The surface this nanobody covers on its target, a bacterial HEPN domain-containing protein, is a largely hydrophobic stretch of helices with a short strand alongside. The binder meets it mainly through CDR2 and CDR3.

Target: MKSETKIWLDYAEENLKSSKILLDNKLYNPSLQNTQQSVEKALKAIVVEYGINLKRTHDILELKYLLQRKDIIVNISDDECDLLNAIYLPSKYPMLGNHL

Starting nanobody: DVQLVESGGGLVNPGGSLRLSCAASGRTISDLGVGWFRQAPGKEREFVVAIAAFGLTIDAVSLEGRFTISRDNAKNTVYLQINSLRPEDTAVYYCASSGGPYAGLFPPTDNYDYWGQGTLVTVSS

Folding the sequences together gives this model.
């Protein structure tokens, strides 16, 4: 395993631990943000390990199809990828559905 | 310091289905990446499927989605459901675990620290 890959995995695991701690303390928005970050970094670790050109992206669906082109199938539905992407966007640009 | 025991192998007809079990002890299965590998006679050990944190799974493309991994945390067990069995699926099937929740996303065997003894699946020709 490449050293760069291990760095991405270490960050992904920190986000995973953070997500669990935040959830246990009912801090739901930060917990969701850390969940999305954890998944994104885990997928980027795979991209780096396989020597695929890593672009700056937060798009889980883009990462999924980039890996699929290299015969690496990540079983996240397109709808689940969209859900994870939607978690990223609201955490940066809060949208208050109850305010409508 | 985790031990893995596979079970559920046997003789099946082509087109049949089989569920393999990987019972873990020593650690909680949800804290580990778990993968399934297979080795046909005279061939190298081949990656089949793995499960990681958040239920993320990764498959080998050549298996055409016929292999489904799942995890039962209450039983500390991972399952491999094999559908539409073909004679080329005949192999010894191994479960393996990684030292971390995401390491199982990496198919190379060097990323897996703990291995079961294997269970034989034979698909009649």

Numbering runs sequentially along each chain rather than by an antibody scheme, and every mutation is in the binder. All structures and binding verdicts here are computed, not measured. Each candidate is built on and compared with the reference, the best design so far.

Claim: P108L is a better predicted binder than the starting design. Agree or disagree?

Prediction: disagree, it's about equal. The CDR3 proline only grazes target Y50, and leucine does little more, brushing E49 and Y50. The reference stays.

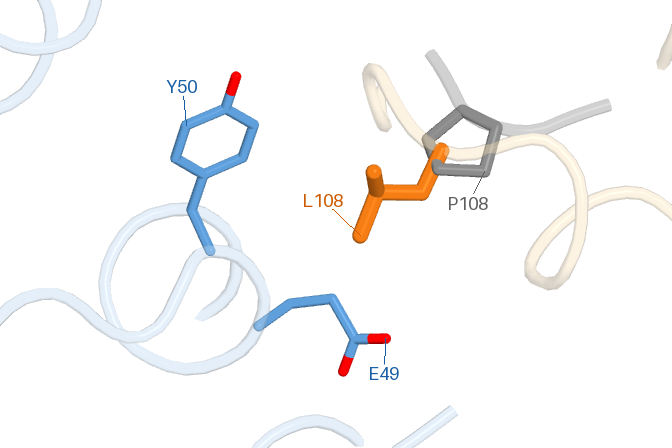
P108L near target E49 and Y50, with the old side chain gray, the new one orange and target residues blue. Here and below, any dashes link polar atoms that lie close in one sampled model; a bond that most other predictions lack is treated as absent in the text.

Is L56D/T57V/D59T expected to bind less well than the reference?

Prediction: yes, far less well. In the reference, L56 rests against target I76, while T57 and D59 pair backbone to backbone with N75 and I73. The candidate yields no reliable pose. Putting a charge beside greasy I76 is one plausible cause.

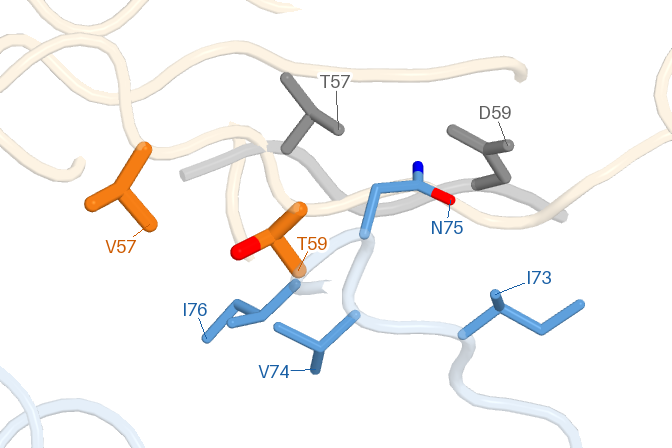
T57V and D59T laid onto the reference pose, beside target I73 to I76.

Quick sanity check on F106I/P108R/D110E: gain, loss or wash?

Prediction: gain, and this becomes the reference. R108 forms a salt bridge with target E49, which proline cannot offer. I106 keeps phenylalanine's contacts with target M1, T5, I46 and E49 but gives up L9 and A45, and position 110 makes no lasting contact either way. The salt bridge is a likely contributor, though it isn't tested alone.

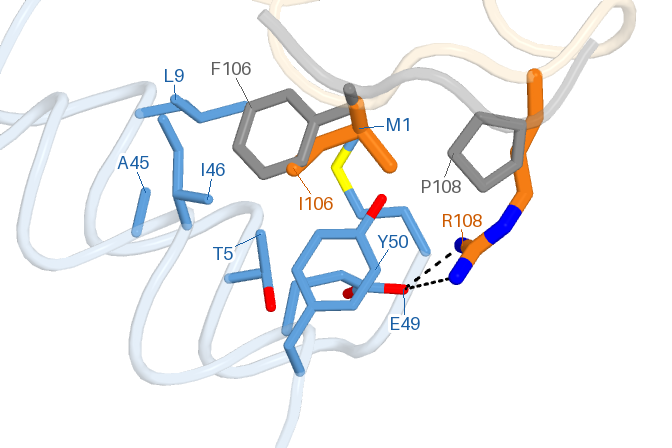
F106I and P108R with target M1, T5, I46 and E49.

Claim: L56G improves predicted binding. Agree or disagree?

Prediction: disagree, it binds far worse. Glycine removes the side chain that covers target I76 and makes CDR2 more flexible. This mutation alone leaves the model unable to place the binder reliably, suggesting that the leucine is an anchor.

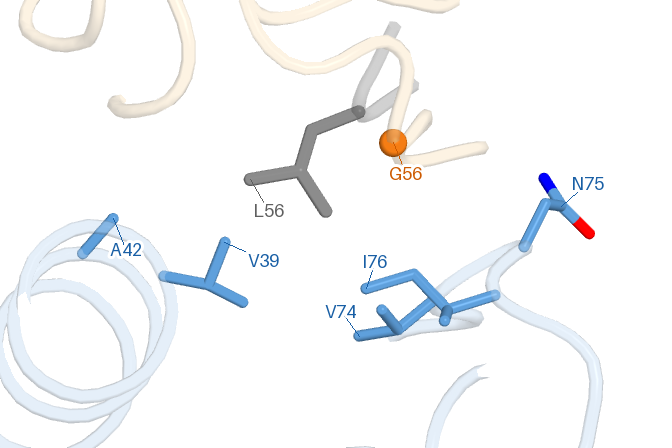
L56G near target V74, N75 and I76.

Does D59E/P101D/L105D weaken predicted binding?

Prediction: yes, it binds less well. E59 preserves the hydrogen bonds to target I73 and N75. D101 still touches target L16 but brings negative charge next to E13, and D105 largely loses leucine's hold on target I46. Acids seem ill suited to these acidic and oily neighbors.

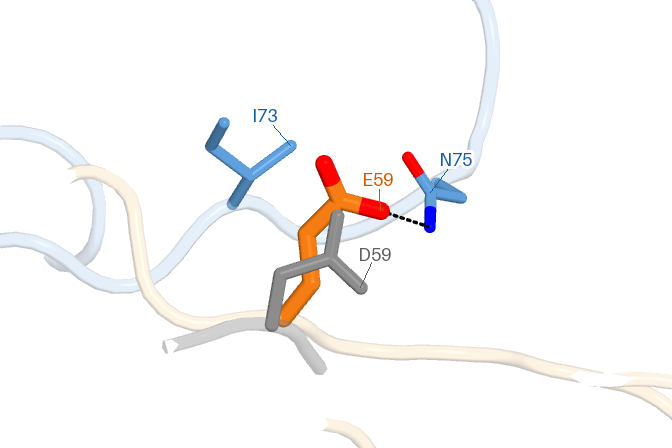
D59E beside target I73 and N75.

T57M/Y102V/I106L: gain, loss or wash?

Prediction: loss. M57 keeps the backbone pairing with target N75 but lacks threonine's hydrogen-bonding hydroxyl. V102 is too short to retain tyrosine's contacts with target A12 and L16 or its hydrogen bond to S38. L106 trades target E49 for L9. The lost polar bonds and smaller footprint at 102 may both matter.

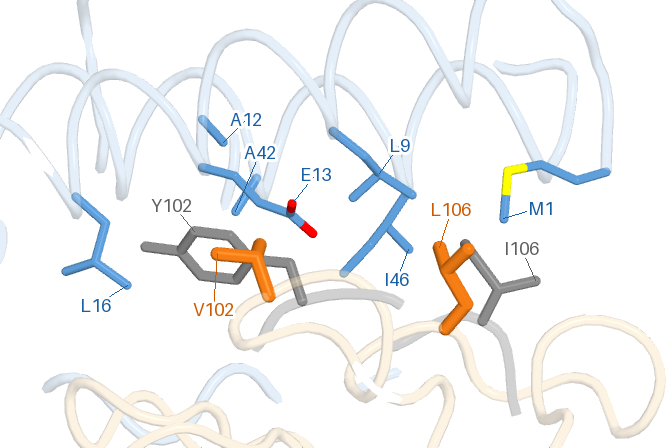
Y102V and I106L with target L9, A12, L16 and A42.

Claim: Y102W is a better predicted binder than the reference. Agree or disagree?

Prediction: agree, and it is carried forward. Tryptophan keeps a hydrogen bond to target S38 and contact with A12 and A42, while shifting from E13 and L16 toward S38 and V39. Its larger ring probably fills this space between helices more fully.

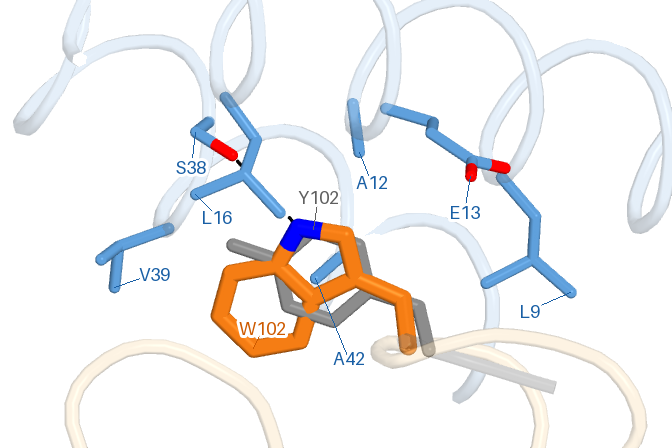
Y102W among target A12, S38, V39 and A42.

Is L56G/D59N/L105F expected to bind less well than the reference?

Prediction: yes, much less well. The reference touches target I76, I73 and I46 through these positions, while the candidate finds no dependable pose. L56G did that by itself earlier, so we learn little about its companions.

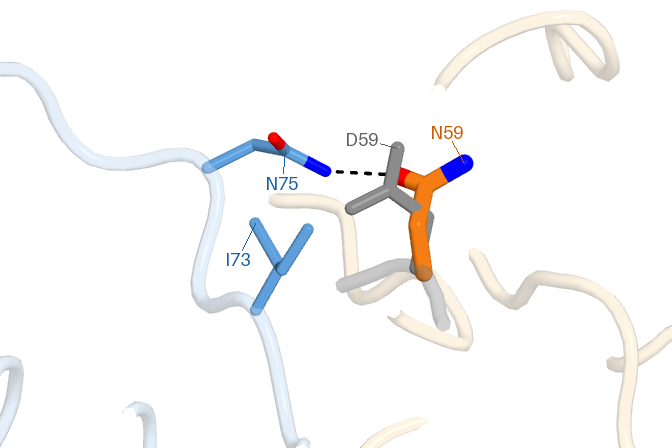
D59N beside target I73 and N75.

Quick check on L56W/L105V/R108D: gain, loss or wash?

Prediction: a large loss. W56 keeps target I76 and reaches V39 and L84, and V105 still meets I46. But D108 replaces the salt bridge to target E49 with a like-charge encounter, despite hydrogen bonding to the M1 backbone. Repulsion is a plausible cause, although tryptophan's bulk could also contribute.

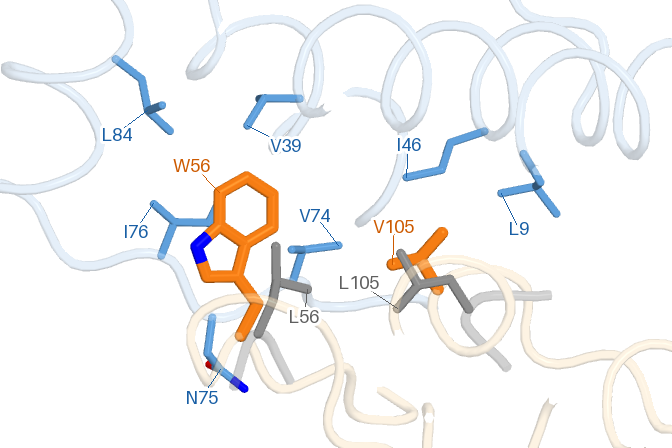
L56W and L105V with target V39, I46, I76 and L84.

Claim: L56A/D59K/R108Y improves predicted binding. Agree or disagree?

Prediction: disagree, it binds far worse. A56 still touches target I76, with much less side chain. K59 loses the backbone pairing with target I73, and Y108 offers E49 a hydrogen bond in place of a salt bridge. A new salt bridge between binder D31 and target K20 apparently cannot compensate.

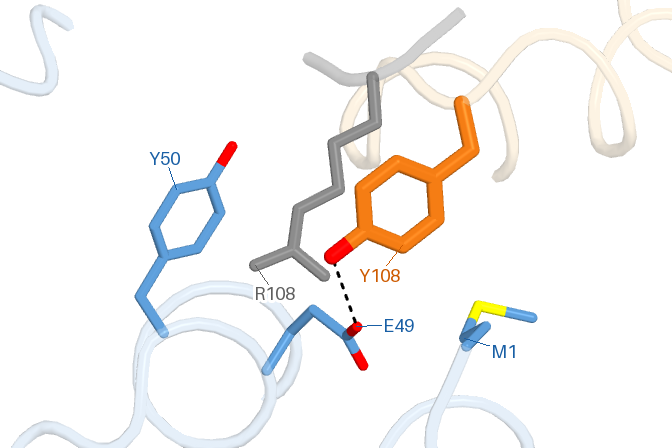
R108Y with target M1, E49 and Y50.

Does T57Y/D59Y/I106V/N111V weaken predicted binding?

Prediction: yes, it binds less well. Both tyrosines preserve the backbone pairing, but position 57 loses threonine's side-chain hydrogen bond to target N75. The shorter V106 lets go of target T5 and I46, while V111 touches M1 as asparagine did. The changes at 57 and 106 are the likelier culprits.

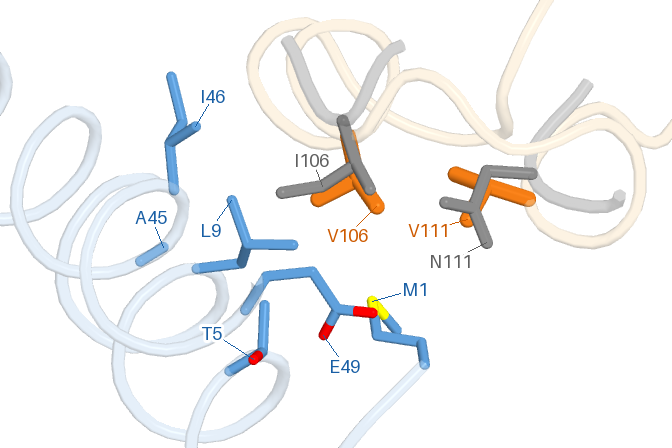
I106V and N111V with target M1, T5, I46 and E49.

I29V: gain, loss or wash?

Prediction: wash. This CDR1 position has no persistent contact with the target as either residue, so trimming it would be expected to matter little. The reference stays.

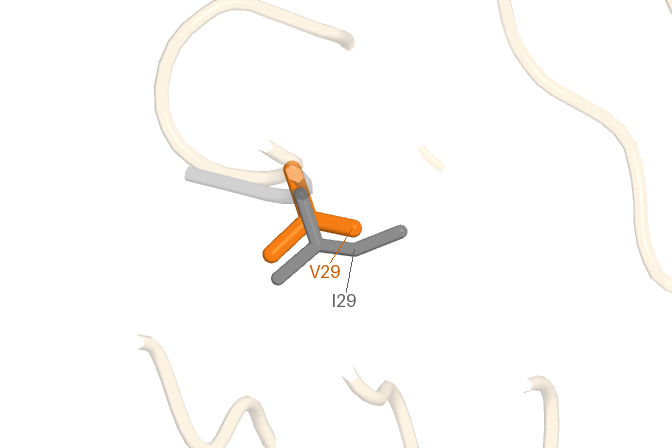
I29V, with no target residue close enough to draw.

Claim: F54V/T57I/I58N is a better predicted binder than the reference. Agree or disagree?

Prediction: disagree, it binds far worse. Reference F54 lies across target L16, T35, S38 and V39, T57 bonds to N75, and I58 leans on I72 and V74. Shrinking the ring, removing the hydroxyl and making 58 polar plausibly undermines CDR2's grip, and no trustworthy pose emerges.

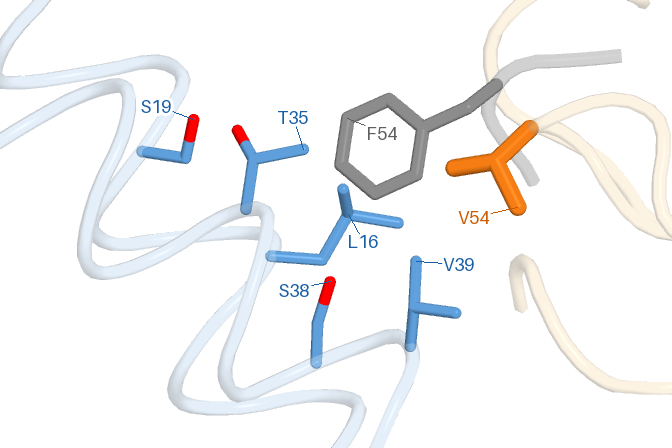
F54V with target L16, T35, S38 and V39.

Is T57M/W102F/I106L expected to bind less well than the reference?

Prediction: yes, less well. F102 keeps target A12 and A42 and picks up E13 and L16, but leaves V39 and cannot hydrogen bond to S38. M57 again forfeits the side-chain bond to target N75, while L106 retains isoleucine's contacts and adds M1. The missing hydrogen bonds may explain the drop.

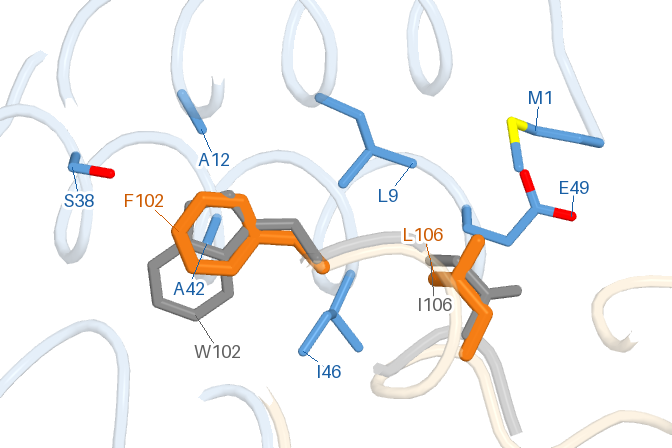
W102F and I106L with target A12, S38, A42 and I46.

Quick check on A53G/L105G/N111S: gain, loss or wash?

Prediction: gain, making this the new reference. The smaller residues all but release target L16, I46 and M1, respectively. Meanwhile binder F54 reaches target S19, and framework residues V61 and S62 hydrogen bond to target D71. Less bulk may let the binder settle differently, but the contacts don't fully explain the result.

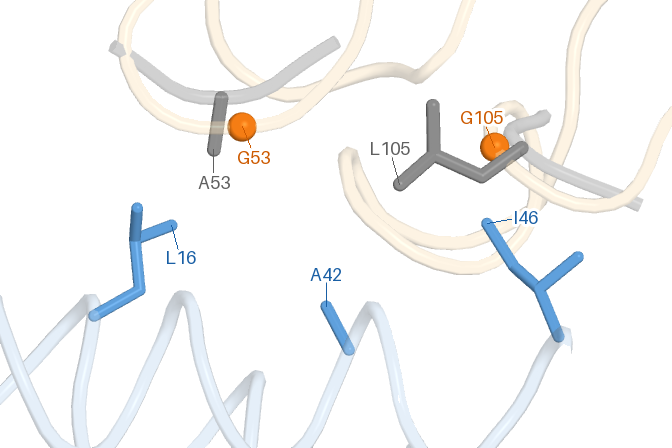
A53G and L105G near target L16, A42 and I46.

Claim: G99L/G104A/R108K/T109P improves predicted binding. Agree or disagree?

Prediction: agree, and all are carried forward. K108 preserves the salt bridge to target E49 and contact with Y50. Positions 99, 104 and 109 make no lasting target contact before or after, but binder A103 gains a backbone hydrogen bond to target E13 and I106 regains T5. Replacing glycines and adding proline may stiffen CDR3 in a useful shape.

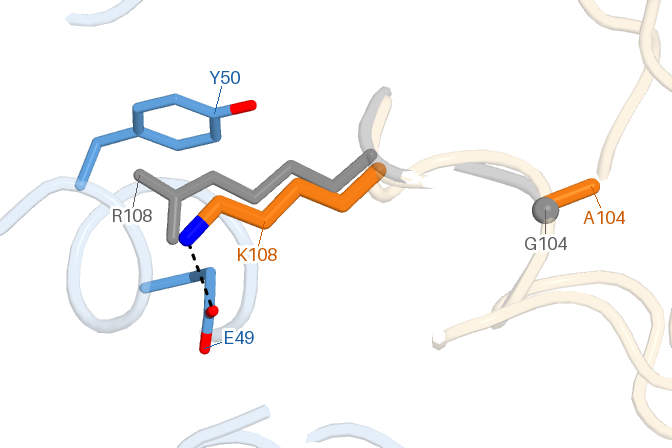
R108K and G104A, with target E49 and Y50.

Does L56F weaken predicted binding?

Prediction: no, it binds about as well. Phenylalanine keeps target I76 while losing leucine's contact with V74. Another sizable hydrophobic side chain seems able to do the job, but the reference keeps leucine.

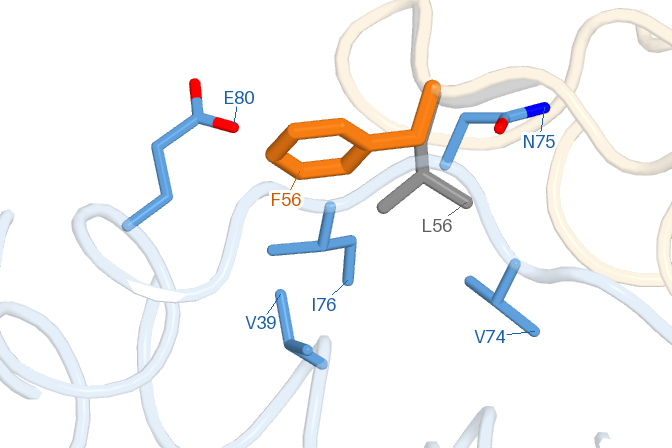
L56F beside target V74 and I76.

L56S/I58P/G100A: gain, loss or wash?

Prediction: a large loss. In the reference, L56 and I58 cover target V74, L56 also meets I76, and G100 skims E13. The candidate cannot be placed with confidence. Serine removes hydrophobic bulk, and proline may distort the backbone that pairs with the target strand.

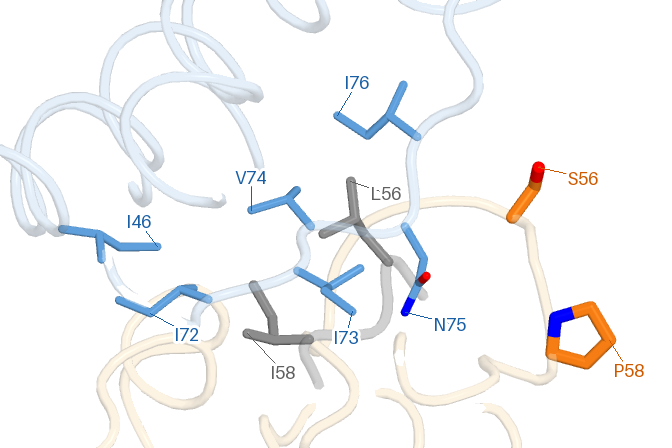
L56S and I58P laid onto the reference pose, beside target I72 to I76.

Claim: G53W/P101H/W102H/G105I is a better predicted binder than the reference. Agree or disagree?

Prediction: disagree, it binds far worse. H102 hydrogen bonds to target E13 but abandons tryptophan's broad footprint and its bond to S38. H101 leaves target L16, which W53 now touches, and I105 hardly reaches I46. Binder F54 also loses target S19, T35 and S38, so both aromatic anchors appear compromised.

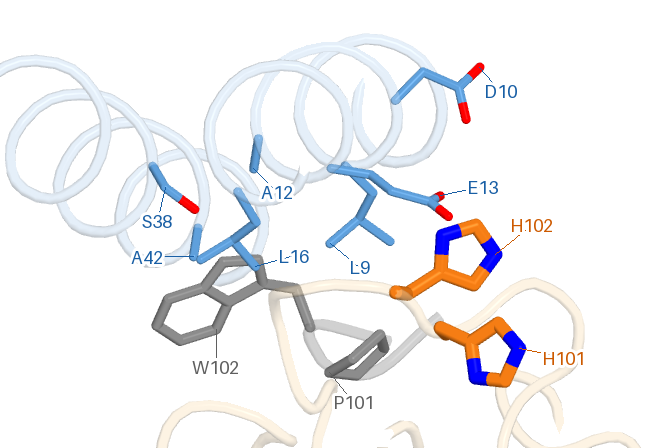
W102H and P101H with target A12, E13, L16 and S38.

The best design overall is the one completed by G99L/G104A/R108K/T109P. It has a confidently modelled interface and is predicted to bind far better than the start.

Final nanobody: DVQLVESGGGLVNPGGSLRLSCAASGRTISDLGVGWFRQAPGKEREFVVAIAGFGLTIDAVSLEGRFTISRDNAKNTVYLQINSLRPEDTAVYYCASSLGPWAAGIPKPESYDYWGQGTLVTVSS

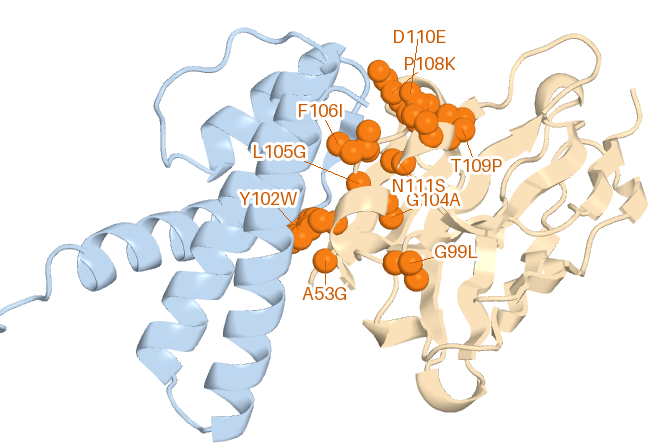
The final complex, target pale blue and binder pale orange, with side chains that differ from the start as orange spheres.

So what does this target want? Along its strand, the predictions favor backbone pairing from binder positions 57 and 59, threonine at 57 to bond with target N75, and hydrophobic cover for V74 and I76 from I58 and a leucine or phenylalanine at 56. On the helices, they favor F54 over target L16 and V39, tryptophan at 102 bonded to target S38, and isoleucine at 106 against target T5 and I46. Arginine or lysine at 108 suits target E49, and glycines at 53 and 105 fit well in combination with S111.

The clearest thing to avoid is glycine at 56. Candidates with other small or polar residues at 56 or 58, smaller rings at 102, or acids at 101, 105 or 108 also have weaker predicted binding, although those mutations always came with others, so the blame is less certain.